Variants of a nanobody against the ElaA protein from Halolactibacillus

The target is the ElaA protein from Halolactibacillus, shown here as a sequence that may be one domain of the whole: MSWHVKTFQDLSPHKWYEIAKLRSDVFIVEQTSAYHEFDDLDQQSLHLYYEDEGKVVSYCRIIPEGYVYSEATISRVIVKKSHRKTGLGKQLLKRAVEVASEADTKSIQIQAEQYLTEFYQGFGFEVISEPYLDCDIYHVDMIRRRKDVSSQTI
The binder is a nanobody, and its starting sequence, the first incumbent, is: QVQLVESGGGLVQTGGSLRLSCAASGRDFSIYSMGWFRQAPGKEREFVSSIPGIGGPTFYANSVKGRFTISRDNAKNTVYLQMNSLKAEDTAVYYCAAAHPLIRDTTSPSTYQYWGQGTQVTVSS

Folding the sequences together gives this model.
Amino acid sequence: MSWHVKTFQDLSPHKWYEIAKLRSDVFIVEQTSAYHEFDDLDQQSLHLYYEDEGKVVSYCRIIPEGYVYSEATISRVIVKKSHRKTGLGKQLLKRAVEVASEADTKSIQIQAEQYLTEFYQGFGFEVISEPYLDCDIYHVDMIRRRKDVSSQTI
Amino acid sequence: QVQLVESGGGLVQTGGSLRLSCAASGRDFSIYSMGWFRQAPGKEREFVSSIPGIGGPTFYANSVKGRFTISRDNAKNTVYLQMNSLKAEDTAVYYCAAAHPLIRDTTSPSTYQYWGQGTQVTVSS
Repeated sequence: MSWHVKTFQDLSPHKWYEIAKLRSDVFIVEQTSAYHEFDDLDQQSLHLYYEDEGKVVSYCRIIPEGYVYSEATISRVIVKKSHRKTGLGKQLLKRAVEVASEADTKSIQIQAEQYLTEFYQGFGFEVISEPYLDCDIYHVDMIRRRKDVSSQTI
Repeated sequence: QVQLVESGGGLVQTGGSLRLSCAASGRDFSIYSMGWFRQAPGKEREFVSSIPGIGGPTFYANSVKGRFTISRDNAKNTVYLQMNSLKAEDTAVYYCAAAHPLIRDTTSPSTYQYWGQGTQVTVSS
């Protein structure tokens, strides 16, 4: 049982296939949403995941600054149903923030499902947009500012 | 300040062509999905076409497929809509829009964060 952070190039074909299958199972099949899940950002991203008995049971994608936002972003957050409500989601987000913020030297912006706003606020994120629908789920944009940033935007 | 400014609208006869442009400013939109919507008097705003910034296909409403072509020039931060074989039913105000990054559904107005002021297209018989 272990945590892993890999570049796309460091993923084996078998590990990448497992991750892609997991994302498709959750975001397309379970959520019954038809869209193009693979958006060509995976090649530029870090892949953070936790293995239990050799299987990925939690995962997220960390996209560096400049690809989607000026800030880094975390997306494709998954905890397998069998491992939900075990604290693994909090552990995943804690590690994702540590990796993406690079010791709080970088800000992070995310597209969050609105019902998870309080969860993300617990990691220092704040809401910066009005709610909007995407695939019938309300979202808000949220930002976690780097430590040495002044309150210029407030 | 982000701005989207449409141009190229006007009066045209049935069967004619127009090219709409949407000049974006205030940020680089190369990674954003961009869309065209239209609204005729007394009707709801409807989807016309979208083009991704990052991967994925272009989309067209069935009513314009084969006649309209969306394209973009990221060096100019500009999106285009080439409209051929125009019909009276194409008469509307046409709006350019930019989606939130990472949006999955580009055919819904609700996923678009920024909107232009619109340009009138009138097709006379």
Residues in both chains are numbered sequentially as shown. All structures and effects described here are computed, likely but unverified, and none is measured.

The D105H variant replaces an acidic side chain in CDR3 with histidine. In silico, D105H should lower affinity for the target, so the incumbent stays as it is. In the incumbent, the backbone of the binder's Asp105 hydrogen-bonds to the target's Asp134. With histidine at this position, the model offers no trustworthy placement of the residue. Because the original contact comes from the backbone and not from the side chain being exchanged, the contacts alone do not explain the loss.

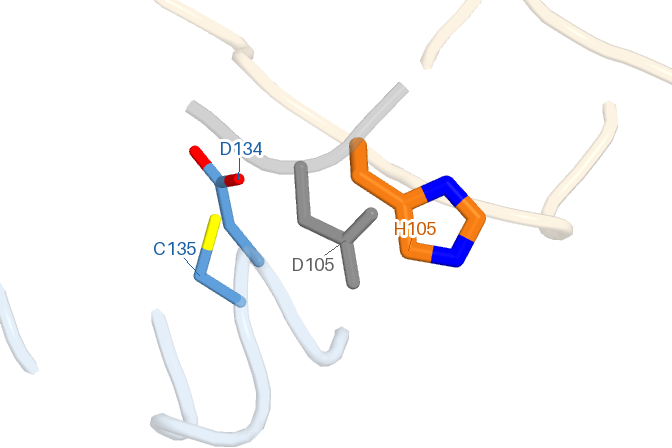
Close-up of D105H, with the old side chain in gray, the new one in orange and the target's Asp134 and Cys135 in blue. In every panel, a dashed line is a polar contact in that particular model; the discussion ignores those that don't recur across predictions.

The L102R variant puts a long, positively charged side chain in place of an apolar one, again in CDR3. Carrying L102R, the binder is probably a far weaker binder than the incumbent, which is retained. The original Leu102 rests against the target's Val68, an apolar pairing. The arginine has no confidently predicted position and so no dependable contact to put in its place. A likely reason is polarity: a charged group is a poor partner for the valine that leucine covers.

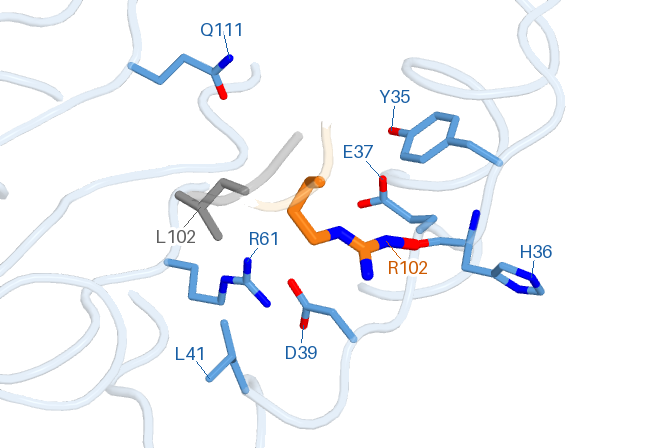
Close-up of L102R, with the target's Tyr35, His36, Glu37, Asp39, Leu41, Arg61 and Gln111 drawn.

The R104M variant exchanges a charged CDR3 side chain for an uncharged, flexible one. The R104M variant is predicted to engage the target far less strongly than the incumbent does, and it is not carried forward. Arg104 of the binder has many partners: it forms a salt bridge with the target's Asp134, hydrogen-bonds to Gln31, packs against Tyr35 and Cys135, and makes a backbone hydrogen bond to Asp134. The model cannot place methionine with confidence. Methionine has no positive charge, so it cannot form the salt bridge, which probably accounts for at least part of the loss.

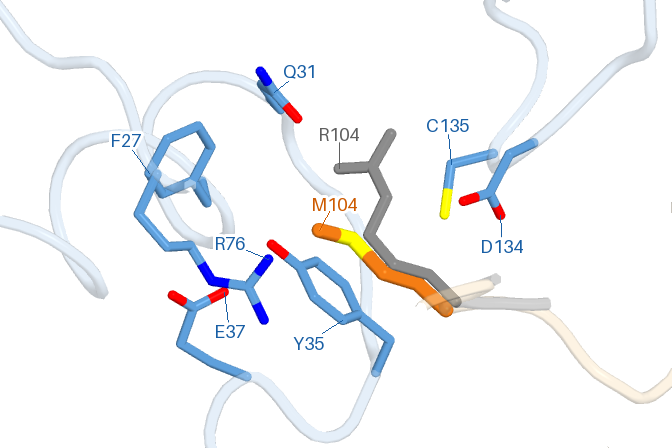
Close-up of R104M, with the target's Phe27, Gln31, Tyr35, Glu37, Arg76, Asp134 and Cys135 drawn.

The T111Y variant introduces a large aromatic side chain near the end of CDR3, where a small polar one stands. In silico, T111Y should lower affinity for the target by a wide margin, and the incumbent remains. Thr111 packs against the target's Asp134. The tyrosine has no reliable predicted placement, so that contact cannot be counted on. Size is the plausible cause, since tyrosine is much bulkier than the threonine that fits here.

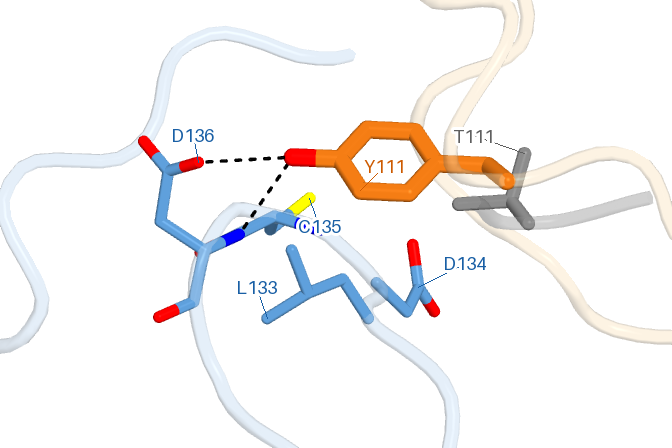
Close-up of T111Y, with the target's Leu133, Asp134, Cys135 and Asp136 drawn.

The R104Y variant returns to position 104, this time with an aromatic side chain that carries a hydroxyl group. Carrying R104Y, the binder is probably a far weaker binder than the incumbent, which stays in place. The contacts at stake are those described for Arg104 above, including the salt bridge with the target's Asp134 and the packing on Tyr35 and Cys135. Tyrosine, like methionine, is left without a confident position. It can offer polarity and an aromatic ring but normally no positive charge, which again points to charge as the likely missing feature.

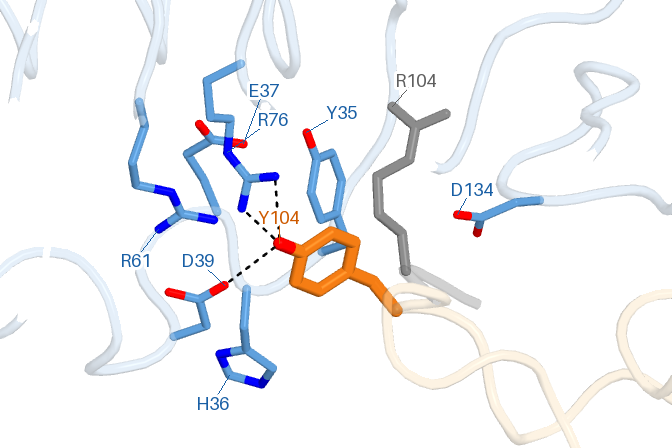
Close-up of R104Y, with the target's Tyr35, His36, Glu37, Asp39, Arg61, Arg76 and Asp134 drawn.

The T111M variant places a longer, apolar side chain at position 111. The T111M variant is predicted to engage the target far less strongly than the incumbent does, and the replacement is dropped. As before, the contact in question is the packing of the binder's Thr111 on the target's Asp134, and the model finds no dependable arrangement for the new residue. Methionine and tyrosine differ in character but are both larger than threonine, so limited room is an inference that covers both.

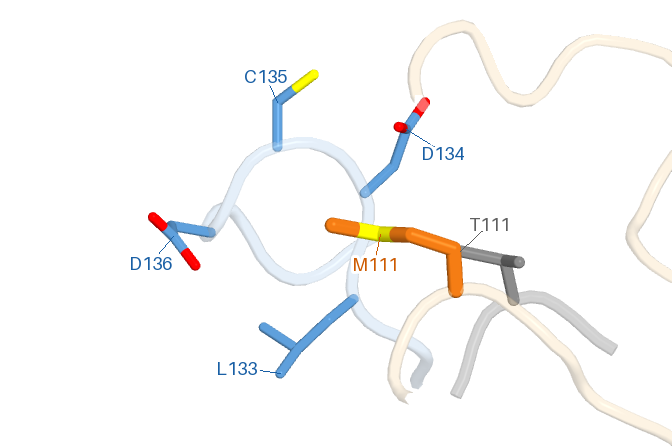
Close-up of T111M, with the target's Leu133, Asp134, Cys135 and Asp136 drawn.

The H100R variant exchanges histidine for arginine in the first half of CDR3. In silico, H100R should raise affinity for the target, and this variant becomes the new incumbent. His100 packs on the target's Tyr132 and hydrogen-bonds to Asp141. Arg100 keeps the packing on Tyr132 and forms a salt bridge with Asp141. The probable benefit lies in charge: arginine is firmly positive, whereas histidine is often neutral, and the partner is acidic.

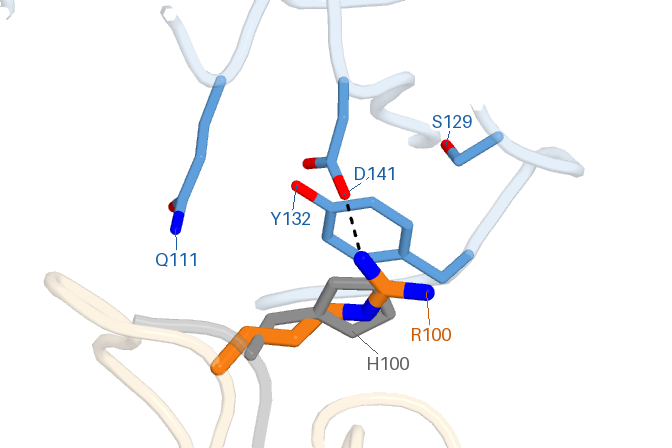
Close-up of H100R, with the target's Gln111, Ser129, Tyr132 and Asp141 drawn.

The I103A variant, built on H100R, trims a branched apolar side chain in mid-CDR3 to a single methyl group. Carrying I103A, the binder is probably a stronger binder than the incumbent, and it takes over that role. Ile103 packs on the target's Asp134, while Ala103 makes only slight contact with Asp134 and Gln111. Elsewhere, the backbone hydrogen bond to the target's Gln111 passes from the binder's Pro101 to Leu102, and Ser110 now packs on Leu133. Less favorably, Arg104 comes near the target's Arg76, which has the same charge. One tentative reading is that a bulky apolar group gains little beside an acidic residue, so little is lost by shrinking it.

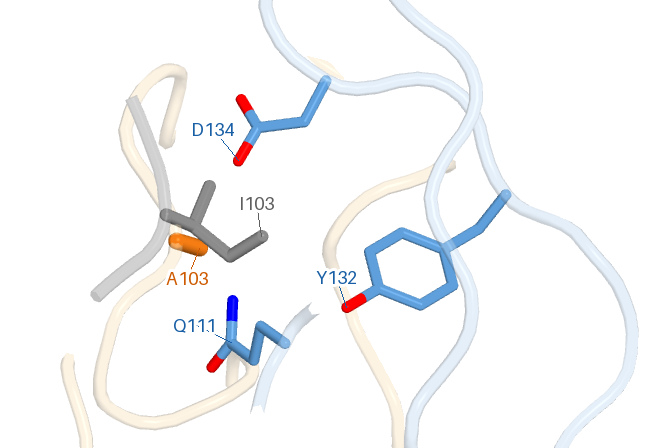
Close-up of I103A, with the target's Gln111, Tyr132 and Asp134 drawn.

The R100S variant puts a short, neutral side chain at position 100. The R100S variant is predicted to engage the target far less strongly than the incumbent does, so Arg100 is kept. The arginine's salt bridge with the target's Asp141 and its packing on Tyr132 give way to faint contacts with Tyr69, Gln111, Tyr132 and Asp141. The binder's Ile31 gains packing on Tyr69 and Asp105 gains packing on Cys135, but the backbone hydrogen bond from Leu102 to Gln111 disappears. Serine is too small and uncharged to replace the salt bridge, which is the likeliest reason for the drop.

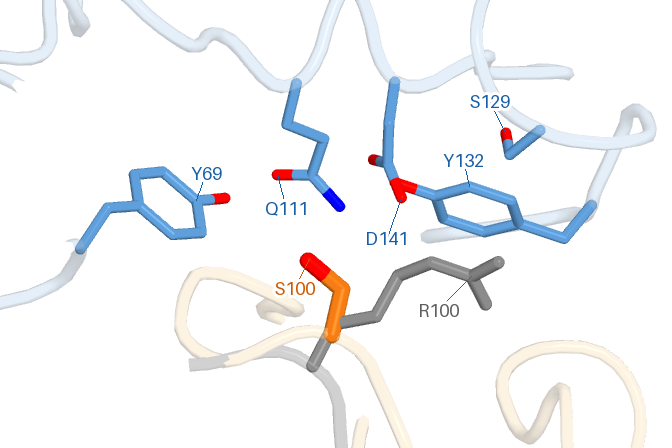
Close-up of R100S, with the target's Tyr69, Gln111, Ser129, Tyr132 and Asp141 drawn.

The P101T variant replaces the proline next to Arg100 with a small polar residue. In silico, P101T should lower affinity for the target substantially, and the incumbent is unchanged. Pro101 packs on the target's Tyr69. Thr101 keeps that contact and adds packing on Val68 and a backbone hydrogen bond to Gln111. Further along the loop, the binder's Ser110 loses its hydrogen bond to the backbone of Leu133, and Thr111 loses its packing on Asp134. These distant losses may contribute, but the contacts at position 101 itself look richer and do not explain the result.

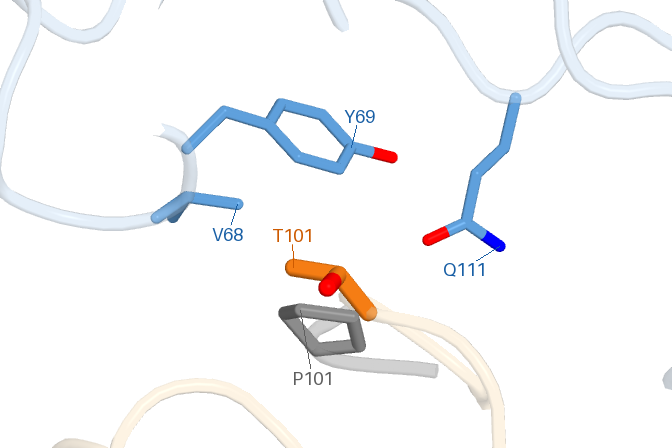
Close-up of P101T, with the target's Val68, Tyr69 and Gln111 drawn.

The P101V variant tests an apolar, branched side chain at the same position. Carrying P101V, the binder is probably a far weaker binder than the incumbent, and proline is retained. Val101, like threonine, packs on the target's Val68 and Tyr69 and makes a backbone hydrogen bond to Gln111. The binder's Leu102 gives up its own backbone hydrogen bond to Gln111, while Arg104 is no longer close to the like-charged Arg76, a change that ought to help if anything. The contacts therefore leave the size of this loss unexplained.

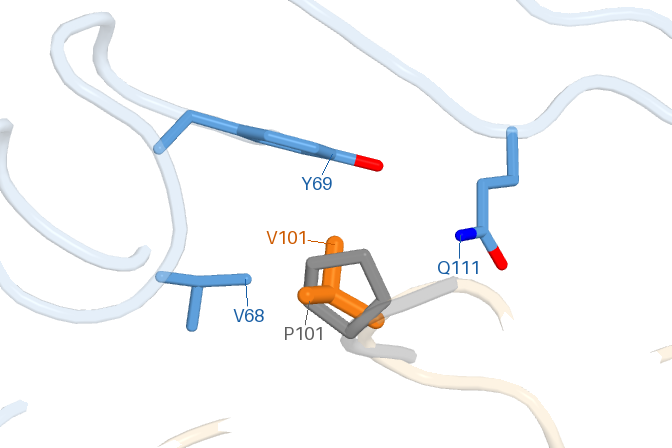
Close-up of P101V, with the target's Val68, Tyr69 and Gln111 drawn.

The D105G variant removes the side chain at position 105 altogether. The D105G variant is predicted to engage the target less strongly than the incumbent does, and Asp105 stays. The backbone hydrogen bond to the target's Asp134 is present both before and after the replacement. The aspartate side chain thus seems to matter in some way that its contacts with the target do not show.

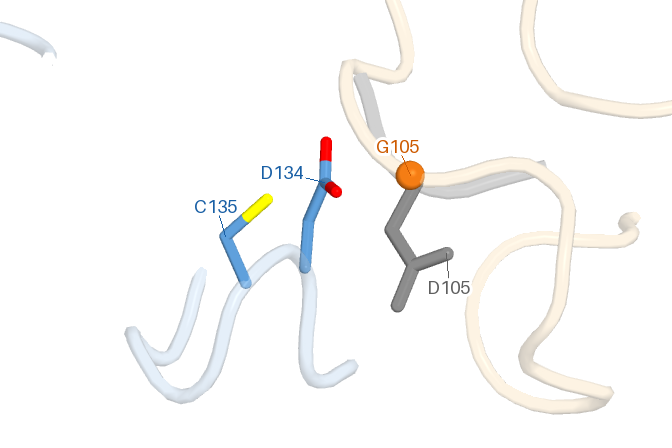
Close-up of D105G, with the target's Asp134 and Cys135 drawn.

The R27K variant exchanges one positively charged side chain for another in CDR1. In silico, R27K should leave affinity for the target about the same, and the incumbent is kept. Arg27 hydrogen-bonds to the target's Ser70, whereas Lys27 has no steady contact with the target. The likely inference is that this single hydrogen bond contributes little to the predicted binding.

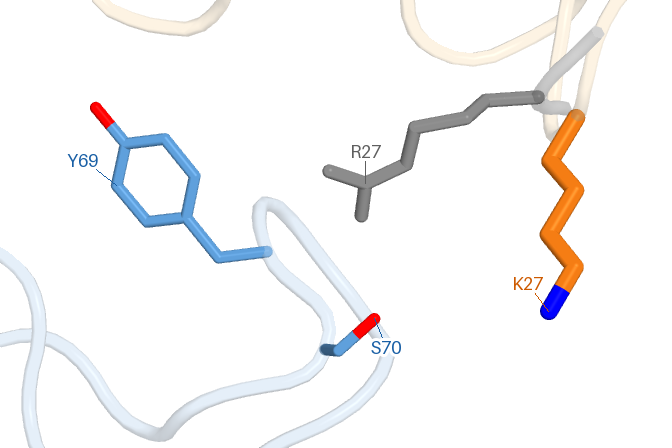
Close-up of R27K, with the target's Tyr69 and Ser70 drawn.

The S110R variant places a long, charged side chain where a small polar one sits, late in CDR3. Carrying S110R, the binder is probably a weaker binder than the incumbent, which is not replaced. Ser110 hydrogen-bonds through its side chain to the backbone of the target's Leu133 and packs on that residue. Arg110 keeps the packing and gains a salt bridge with Asp136, but the hydrogen bond is lost. The backbone hydrogen bond to Gln111 also shifts from the binder's Leu102 to Pro101. The new charge pair apparently does not repay the cost of fitting a much larger side chain.

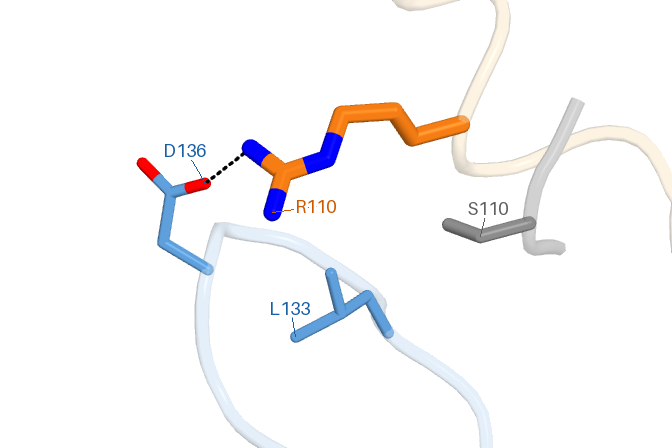
Close-up of S110R, with the target's Leu133 and Asp136 drawn.

The R104F variant brings a purely apolar aromatic ring to position 104. The R104F variant is predicted to engage the target far less strongly than the incumbent does, and Arg104 remains. In this incumbent, Arg104 packs on the target's Tyr35, Asp134 and Cys135 and makes a backbone hydrogen bond to Asp134, despite lying near the like-charged Arg76. Phenylalanine has no confidently predicted position. As with methionine and tyrosine, the missing positive charge beside Asp134 is the likely common factor.

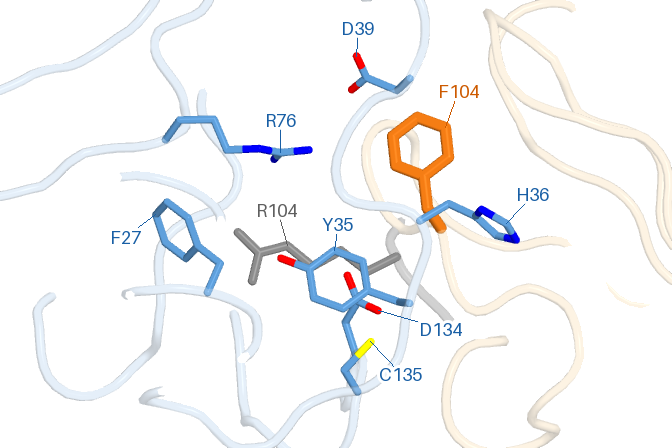
Close-up of R104F, with the target's Phe27, Tyr35, His36, Asp39, Arg76, Asp134 and Cys135 drawn.

The best design overall is the incumbent carrying H100R and I103A, predicted to bind far more strongly than the starting nanobody through an interface modelled with moderate confidence: QVQLVESGGGLVQTGGSLRLSCAASGRDFSIYSMGWFRQAPGKEREFVSSIPGIGGPTFYANSVKGRFTISRDNAKNTVYLQMNSLKAEDTAVYYCAAARPLARDTTSPSTYQYWGQGTQVTVSS

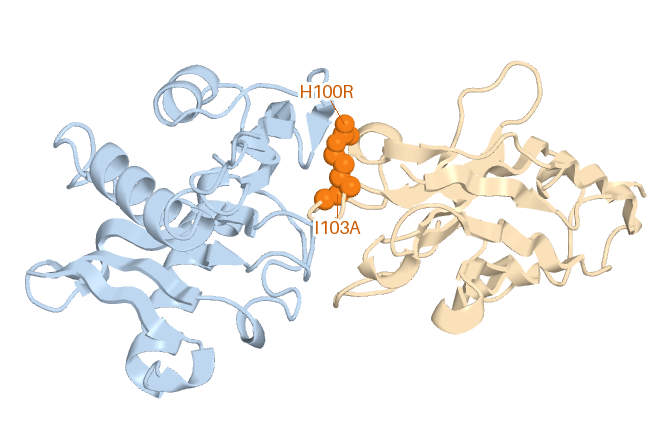
The whole final complex, with the target in pale blue, the binder in pale orange and the side chains that differ from the start as orange spheres.

Taken together, the predictions favor a binder that meets this target mainly through CDR3, with positive charge at two places. At position 100, arginine is favored over both histidine and serine, consistent with a salt bridge to the target's Asp141 and packing on Tyr132. At position 104, arginine is favored over methionine, tyrosine and phenylalanine, so neither flexibility nor an aromatic ring appears to substitute for charge near Asp134. Between them, position 102 favors apolar leucine against Val68, with arginine the only alternative tried, and position 103 favors small alanine over isoleucine.

Positions 110 and 111 favor the compact, polar serine and threonine beside Leu133 and Asp134; larger replacements are best avoided there, even when one offers a new salt bridge. Proline at 101 and aspartate at 105 are also worth keeping, though the contacts do not show why. In CDR1, position 27 appears to accept arginine or lysine equally. In CDR2, Ile54 packs on the target's Leu41 and Pro57 on His36, but no replacement tests either one, so their importance remains open.